# Shaping an antibody Fv against phosphocarrier protein HPr

The target was the phosphocarrier protein HPr from Bacillota.

Target sequence: MVEQNVIVKNETGLHARPAASLVQFVKNFDGKVELIKDGKTANAKSIFNVMALGISQDTEVTVRLDGENEEENLKKLVEFIENLED

Starting antibody Fv: VH: EVQLVQSGAEVKKPGSSVKVSCKASGYTFTDYSMHWVRQAPGQGLEWIGEIFPNNGNTNYNQKFKDRATLTVDKSTSTAYMELSSLRSEDTAVYYCARLDYDDNGRLYLGIWGQGTLVTVSS VL: DIQMTQSPSSVSASVGDRVTITCKASQGDYNFLAWYQQKPGKSPKLLIYAAGNLHSGVPSRFSDSGSGTDFTLTISSLQPEDFATYFCQQHYGSSFTFGGGTKVEIK

Every structure and every verdict on binding here came from computation, not from experiment.

## The rim and the Phe48 patch

The first variant was H:N54D/L:G93S (H: and L: mark the binder's heavy and light chains, each numbered sequentially; target residues have no prefix). H:Asn54 grazed Asn49 and Ala52, while L:Gly93 brushed Thr12, His15 and Ala16. Under this variant, interaction with the target was predicted to be strongly disfavoured relative to the start. No reliable pose emerged. The new charge may have been unwelcome, or serine may not have fitted where glycine did.

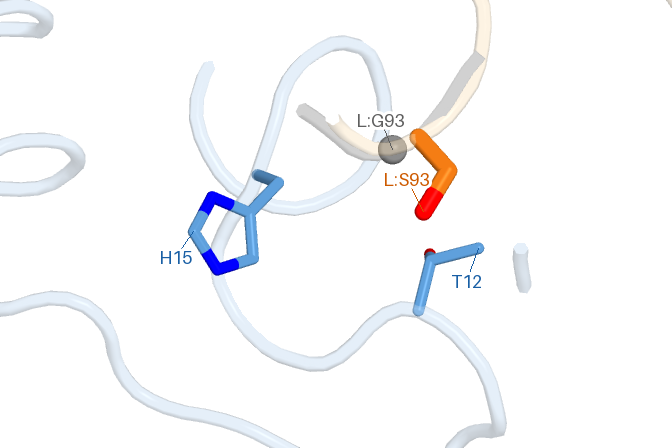
L:G93S near Thr12 and His15, overlaid on the earlier pose, with the old side chain gray, the new one orange and target residues blue. In every panel, a dashed line is a polar contact in that particular model; only those that persist from model to model count as bonds in the text.

H:Y32I/H:L99W changed two residues that rested against Phe48. Computed scoring placed it far below the running best, still the starting design. Its binding geometry was uncertain, but tryptophan is much larger than leucine and may have crowded Phe48 just as the neighbouring tyrosine ring was removed.

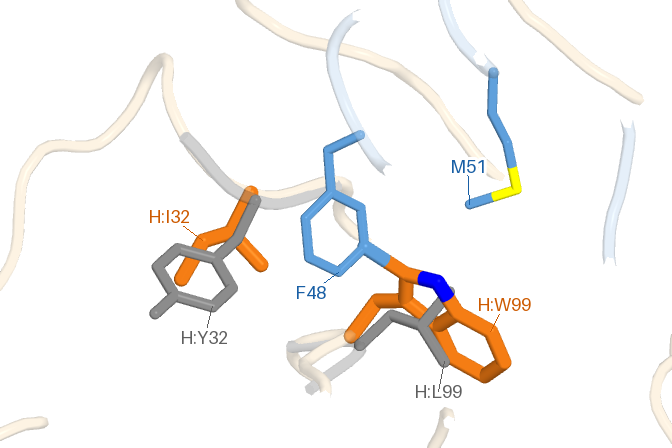
H:Y32I and H:L99W with Phe48 and Met51.

In H:N104S/L:D29M, the outgoing H:Asn104 had only skimmed Gln24, whereas L:Asp29 had formed a salt bridge with Arg17. All told, the variant was predicted to bind much more weakly. It could not be placed with confidence. Methionine cannot pair with arginine's charge, making the missing salt bridge the likelier culprit.

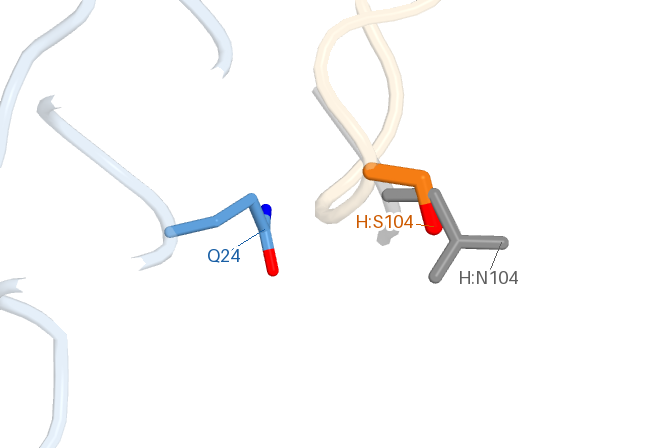
H:N104S beside Gln24, overlaid on the earlier pose.

H:N54G/H:Y101L removed the asparagine side chain near Asn49 and Ala52 and replaced a CDR-H3 tyrosine that lay against Ile47 and Phe48. In this variant, the modelled interaction was greatly weakened. Without a trustworthy pose, contacts could not explain why. Glycine may have loosened CDR-H2, or branched leucine may have fitted poorly in place of a flat ring.

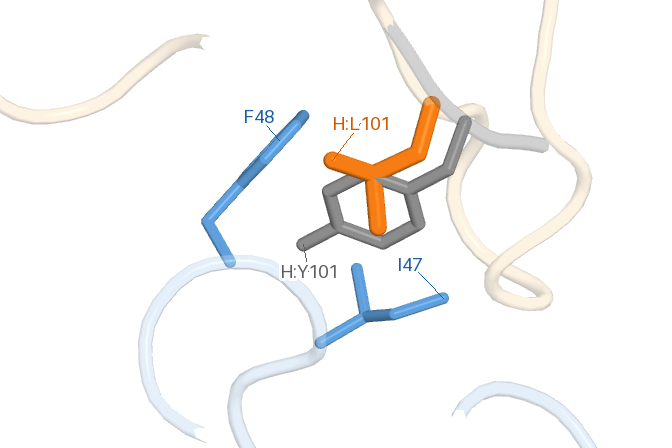
H:Y101L with Ile47 and Phe48.

## The helix from Ile47 to Ala52

H:F52N/H:L107S altered H:Phe52, which covered Met51 and Ala52, and H:Leu107, which spanned Ile47, Phe48 and Met51. The mutations severely compromised predicted affinity. No dependable pose remained, probably because two smaller, polar side chains could not bury this greasy face of the helix.

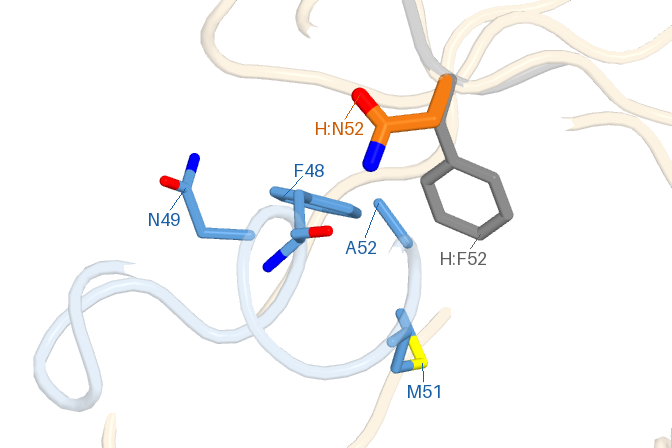
H:F52N with Phe48, Asn49, Met51 and Ala52, overlaid on the earlier pose.

H:Y101D/H:D103E replaced the tyrosine on Ile47 and Phe48 and lengthened an aspartate that just reached Gln24. With these mutations introduced, predicted affinity rose sharply, and both were carried forward in the new running best. H:Asp101 still touched Phe48, while H:Glu103 had no lasting target contact. Those contacts did not explain the gain, especially as aspartate is an unusual partner for a hydrophobic patch. Perhaps the pair let CDR-H3 settle more comfortably.

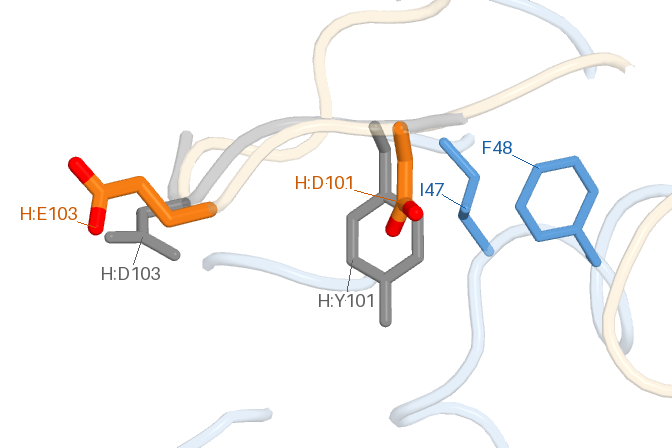
H:Y101D and H:D103E with Ile47 and Phe48.

## Arg17 and the neighbours of Phe48

H:Y32T/L:D29L exchanged the remaining tyrosine on Phe48 and the aspartate paired with Arg17. Under this variant, modelled binding was heavily disfavoured against the new running best. H:Thr32 still met Phe48, but L:Leu29 made no stable contact. L:Tyr30 now leaned on Arg17, and L:His91 lost its packing against Ala16. Contact from a neighbouring tyrosine was plausibly a poor substitute for the salt bridge, though the smaller threonine may also have cost something.

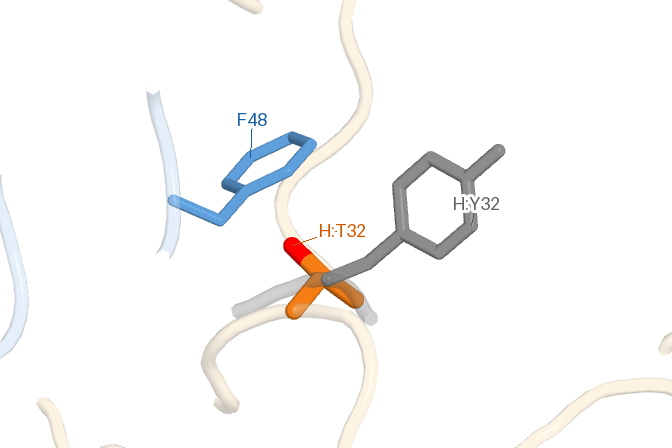
H:Y32T beside Phe48.

H:L107K/L:D29S put lysine in place of the leucine across Ile47, Phe48 and Met51, and serine in place of Arg17's acidic partner. The prediction put it far below the running best. No convincing pose was found. The pair likely did harm twice, bringing a charge to a nonpolar surface while removing one that the target complemented.

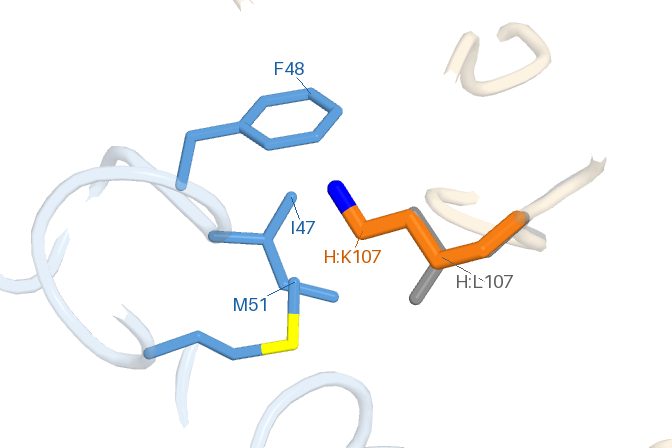
H:L107K with Ile47, Phe48 and Met51, overlaid on the earlier pose.

H:S33I/H:N104F enlarged two residues that made only glancing contacts in the running best, H:Ser33 with Phe48 and H:Asn104 with Gln24. Overall, this variant was expected to bind more weakly. H:Ile33 did pack against Phe48, but H:Phe104 merely grazed Ala20 and Gln24. Elsewhere, H:Asn57 lost its hydrogen bond to Lys40 and L:Ser94 its packing against His15, suggesting that added bulk disturbed the wider fit.

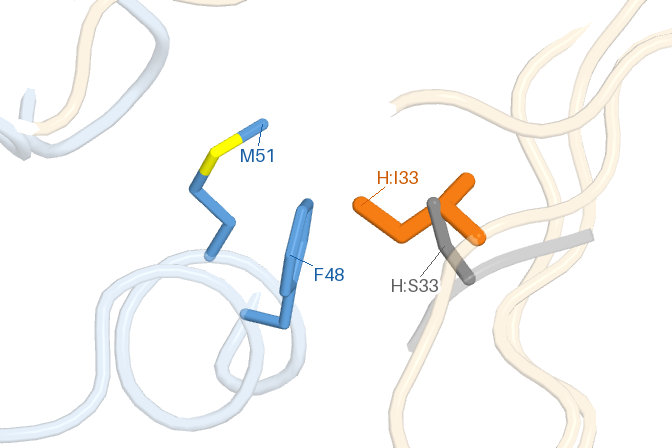
H:S33I with Phe48 and Met51.

## CDR-L3 and the heavy-chain loops

H:Y32I/L:Y92H replaced two tyrosines, the first against Phe48 and the second against Thr12. In this variant, the predicted interaction was weakened. H:Ile32 and L:His92 kept the same partners, and H:Asp101 even gained contact with Ile47, so the contacts offered no clear cause. The larger tyrosines may simply have covered their partners better.

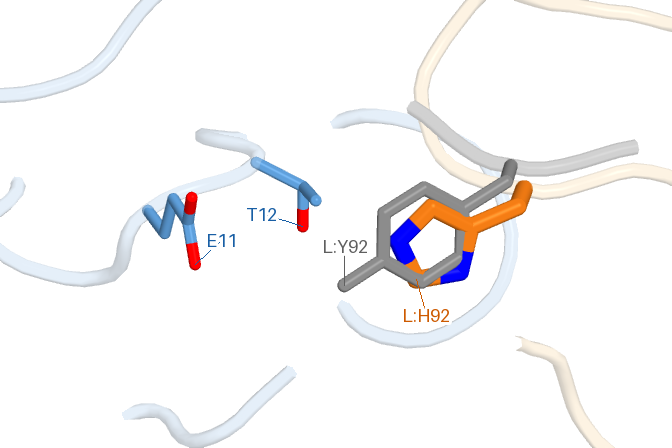
L:Y92H with Glu11 and Thr12.

H:N55D/L:H91G changed H:Asn55, which touched Ala52 and hydrogen-bonded to its backbone, and L:His91, which sat against Ala16. The mutations cut computed affinity drastically. The pose was unresolved, but chemistry suggested two problems: aspartate lacks the amide with which asparagine can donate a hydrogen bond, and glycine leaves no side chain to cover Ala16.

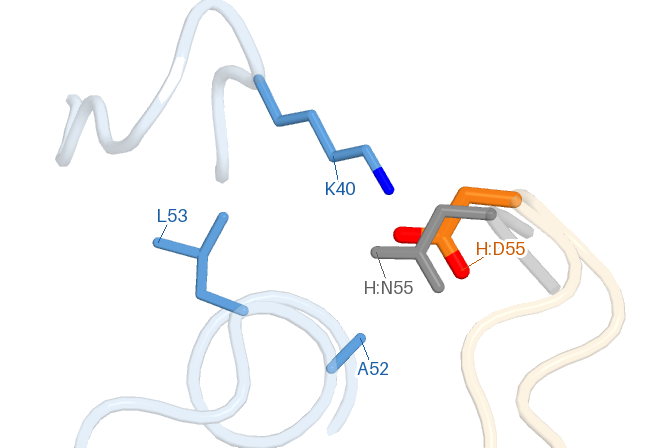
H:N55D with Lys40, Ala52 and Leu53, overlaid on the earlier pose.

H:F52W/H:L99S enlarged the ring over Met51 and Ala52 and shortened a leucine that met Phe48. With both introduced, predicted affinity fell steeply. No reliable arrangement of the complex emerged. Tryptophan may have been too bulky, serine may have left Phe48 poorly covered, or both.

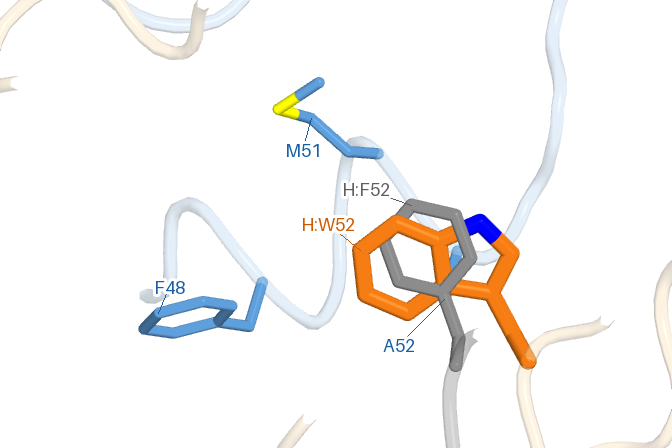
H:F52W with Phe48, Met51 and Ala52.

H:L99M/H:D101Y changed two residues touching Phe48, restoring the original tyrosine at H:101. Under this variant, interaction was predicted to be disfavoured. H:Tyr101 again reached Ile47 and Phe48, but H:Met99 left Phe48 and only brushed Met51, and the hydrogen bond from H:Asn57 to Lys40 disappeared. This was consistent with aspartate being useful at H:101, although losing the leucine could equally have explained it.

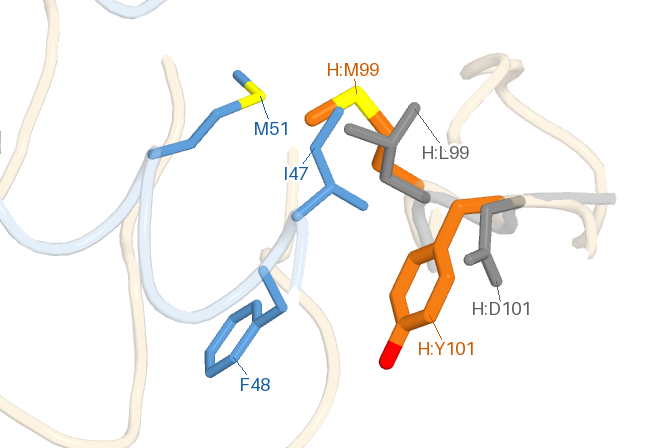
H:L99M and H:D101Y with Ile47, Phe48 and Met51.

H:D101L/L:H91V put hydrophobic residues in place of the aspartate on Phe48 and the histidine on Ala16. Computed scoring placed it below the running best. H:Leu101 engaged Ile47 and Phe48, but H:Leu107 gave up both and picked up Ala16, which L:Val91 scarcely reached. The new leucine seemed to take over an existing contact instead of adding to the interface.

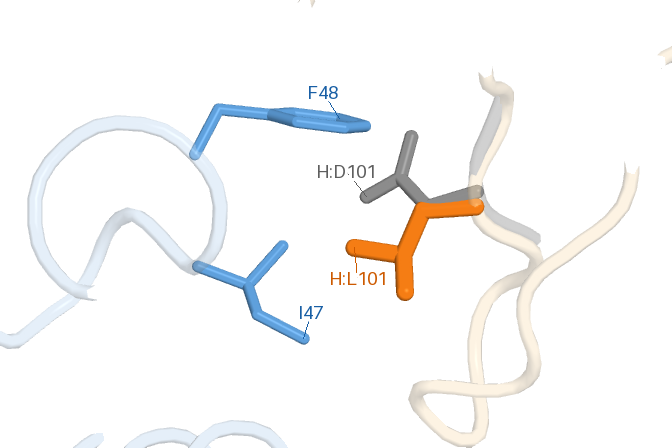
H:D101L with Ile47 and Phe48.

H:F52M/L:Y92N removed two aromatic rings, one over Met51 and Ala52 and the other against Thr12. All told, the variant was modelled as binding far more weakly. The binder adopted a different pose, with H:Met52 against Ala20, Val23 and Ile47 and L:Asn92 lacking a consistent partner. One or both rings probably helped to fix the original orientation.

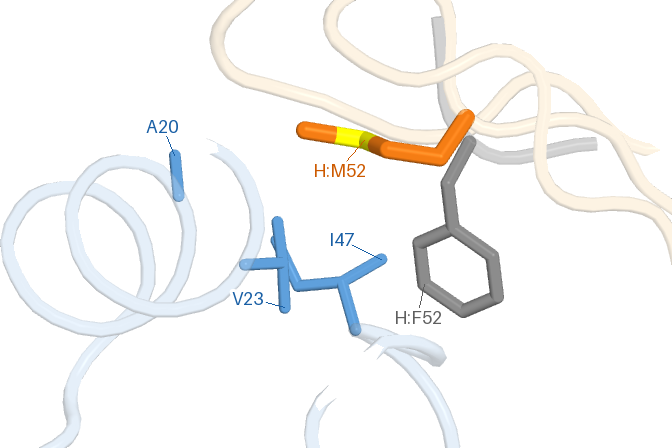
H:F52M with Ala20, Val23 and Ile47, with the earlier binder overlaid on the variant's pose.

## CDR-L1 beside Arg17

L:Y30R/L:F32L replaced L:Tyr30, which had no persistent target contact, and L:Phe32, which lay against Ala16 and Arg17. In this variant, the predicted interaction was strengthened, and both mutations joined the running best. L:Leu32 packed against Arg17 alone, L:Arg30 found no steady partner, and H:Asp101 gained contact with Ile47. The smaller leucine may have let the binder seat better, or arginine may have acted through loop shape or longer-range charge effects. Neither mutation was tested alone.

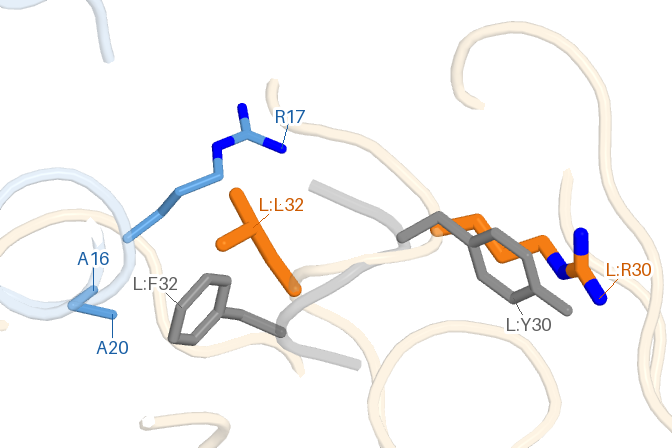
L:Y30R and L:F32L with Ala16, Arg17 and Ala20.

## Around Phe48 and Asn49

H:N54D/H:L99I changed the asparagine lightly touching Asn49 and Ala52 and the leucine against Phe48. The mutations badly compromised expected affinity relative to the updated running best. H:Ile99 kept contact with Phe48 and H:Asp54 had no stable partner, but the pose shifted. H:Phe52 left Met51 and Ala52 for Asn49, H:Ser33 came off Phe48, and H:Asn55 gained hydrogen bonds to Asn49 and the Thr41 backbone. The new polar contacts apparently did not repay the lost packing.

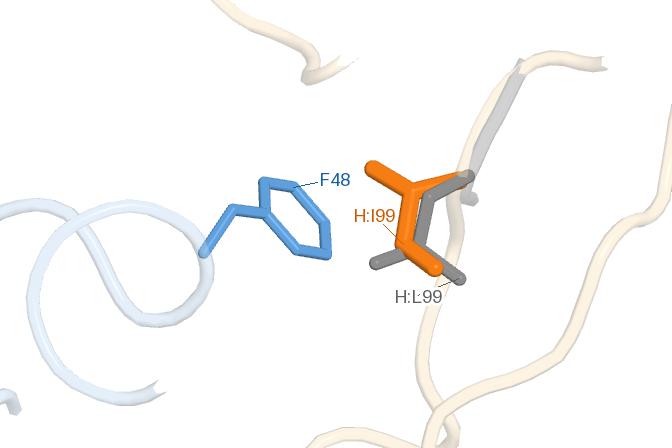
H:L99I beside Phe48, with the earlier binder overlaid on the variant's pose.

## The whole interface

The best design overall carried H:Y101D/H:D103E/L:Y30R/L:F32L. It was predicted to bind far better than the start, with a confidently modelled interface.

Final sequence: VH: EVQLVQSGAEVKKPGSSVKVSCKASGYTFTDYSMHWVRQAPGQGLEWIGEIFPNNGNTNYNQKFKDRATLTVDKSTSTAYMELSSLRSEDTAVYYCARLDDDENGRLYLGIWGQGTLVTVSS VL: DIQMTQSPSSVSASVGDRVTITCKASQGDRNLLAWYQQKPGKSPKLLIYAAGNLHSGVPSRFSDSGSGTDFTLTISSLQPEDFATYFCQQHYGSSFTFGGGTKVEIK

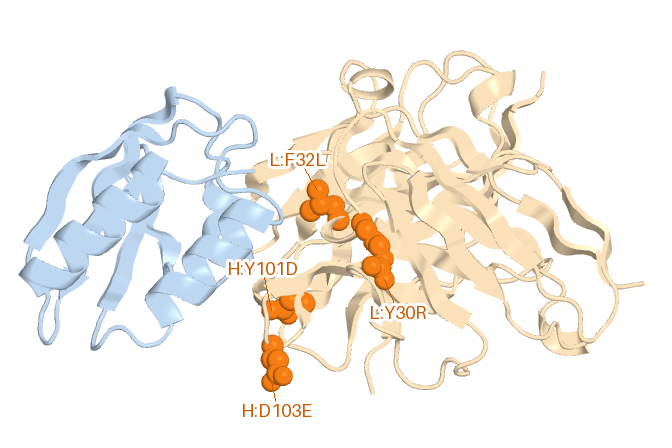
The whole final complex, with HPr pale blue, the binder pale orange and side chains that differ from the start as orange spheres.

The predictions favoured a closely fitted hydrophobic cover for the helix bearing Ile47, Phe48, Met51 and Ala52. That meant aromatic rings at H:32 and H:52, leucines at H:99 and H:107, and a small serine at H:33. Along its edge, the neutral amides of H:Asn55 and H:Asn57 hydrogen-bonded to the Ala52 backbone. More hydrophobicity was not always better: the preferred CDR-H3 paired aspartate at H:101 with glutamate at H:103.

On the light chain, the predictions favoured an acidic L:Asp29 opposite Arg17, with leucine at L:32 accompanied by arginine at L:30. The rings of L:His91 and L:Tyr92 covered Ala16 and Thr12, and the small L:Ser94 met His15.

Because mutations came in pairs, warnings about single positions remained inferences. The predictions argued against removing the charge at L:29, putting polar or charged residues at H:107, or replacing H:Tyr32, H:Phe52 or H:Leu99, even with other hydrophobic residues. Every variant that changed the lightly engaged H:Asn54 also fared much worse, so a faint contact was no guarantee that a position was free to vary.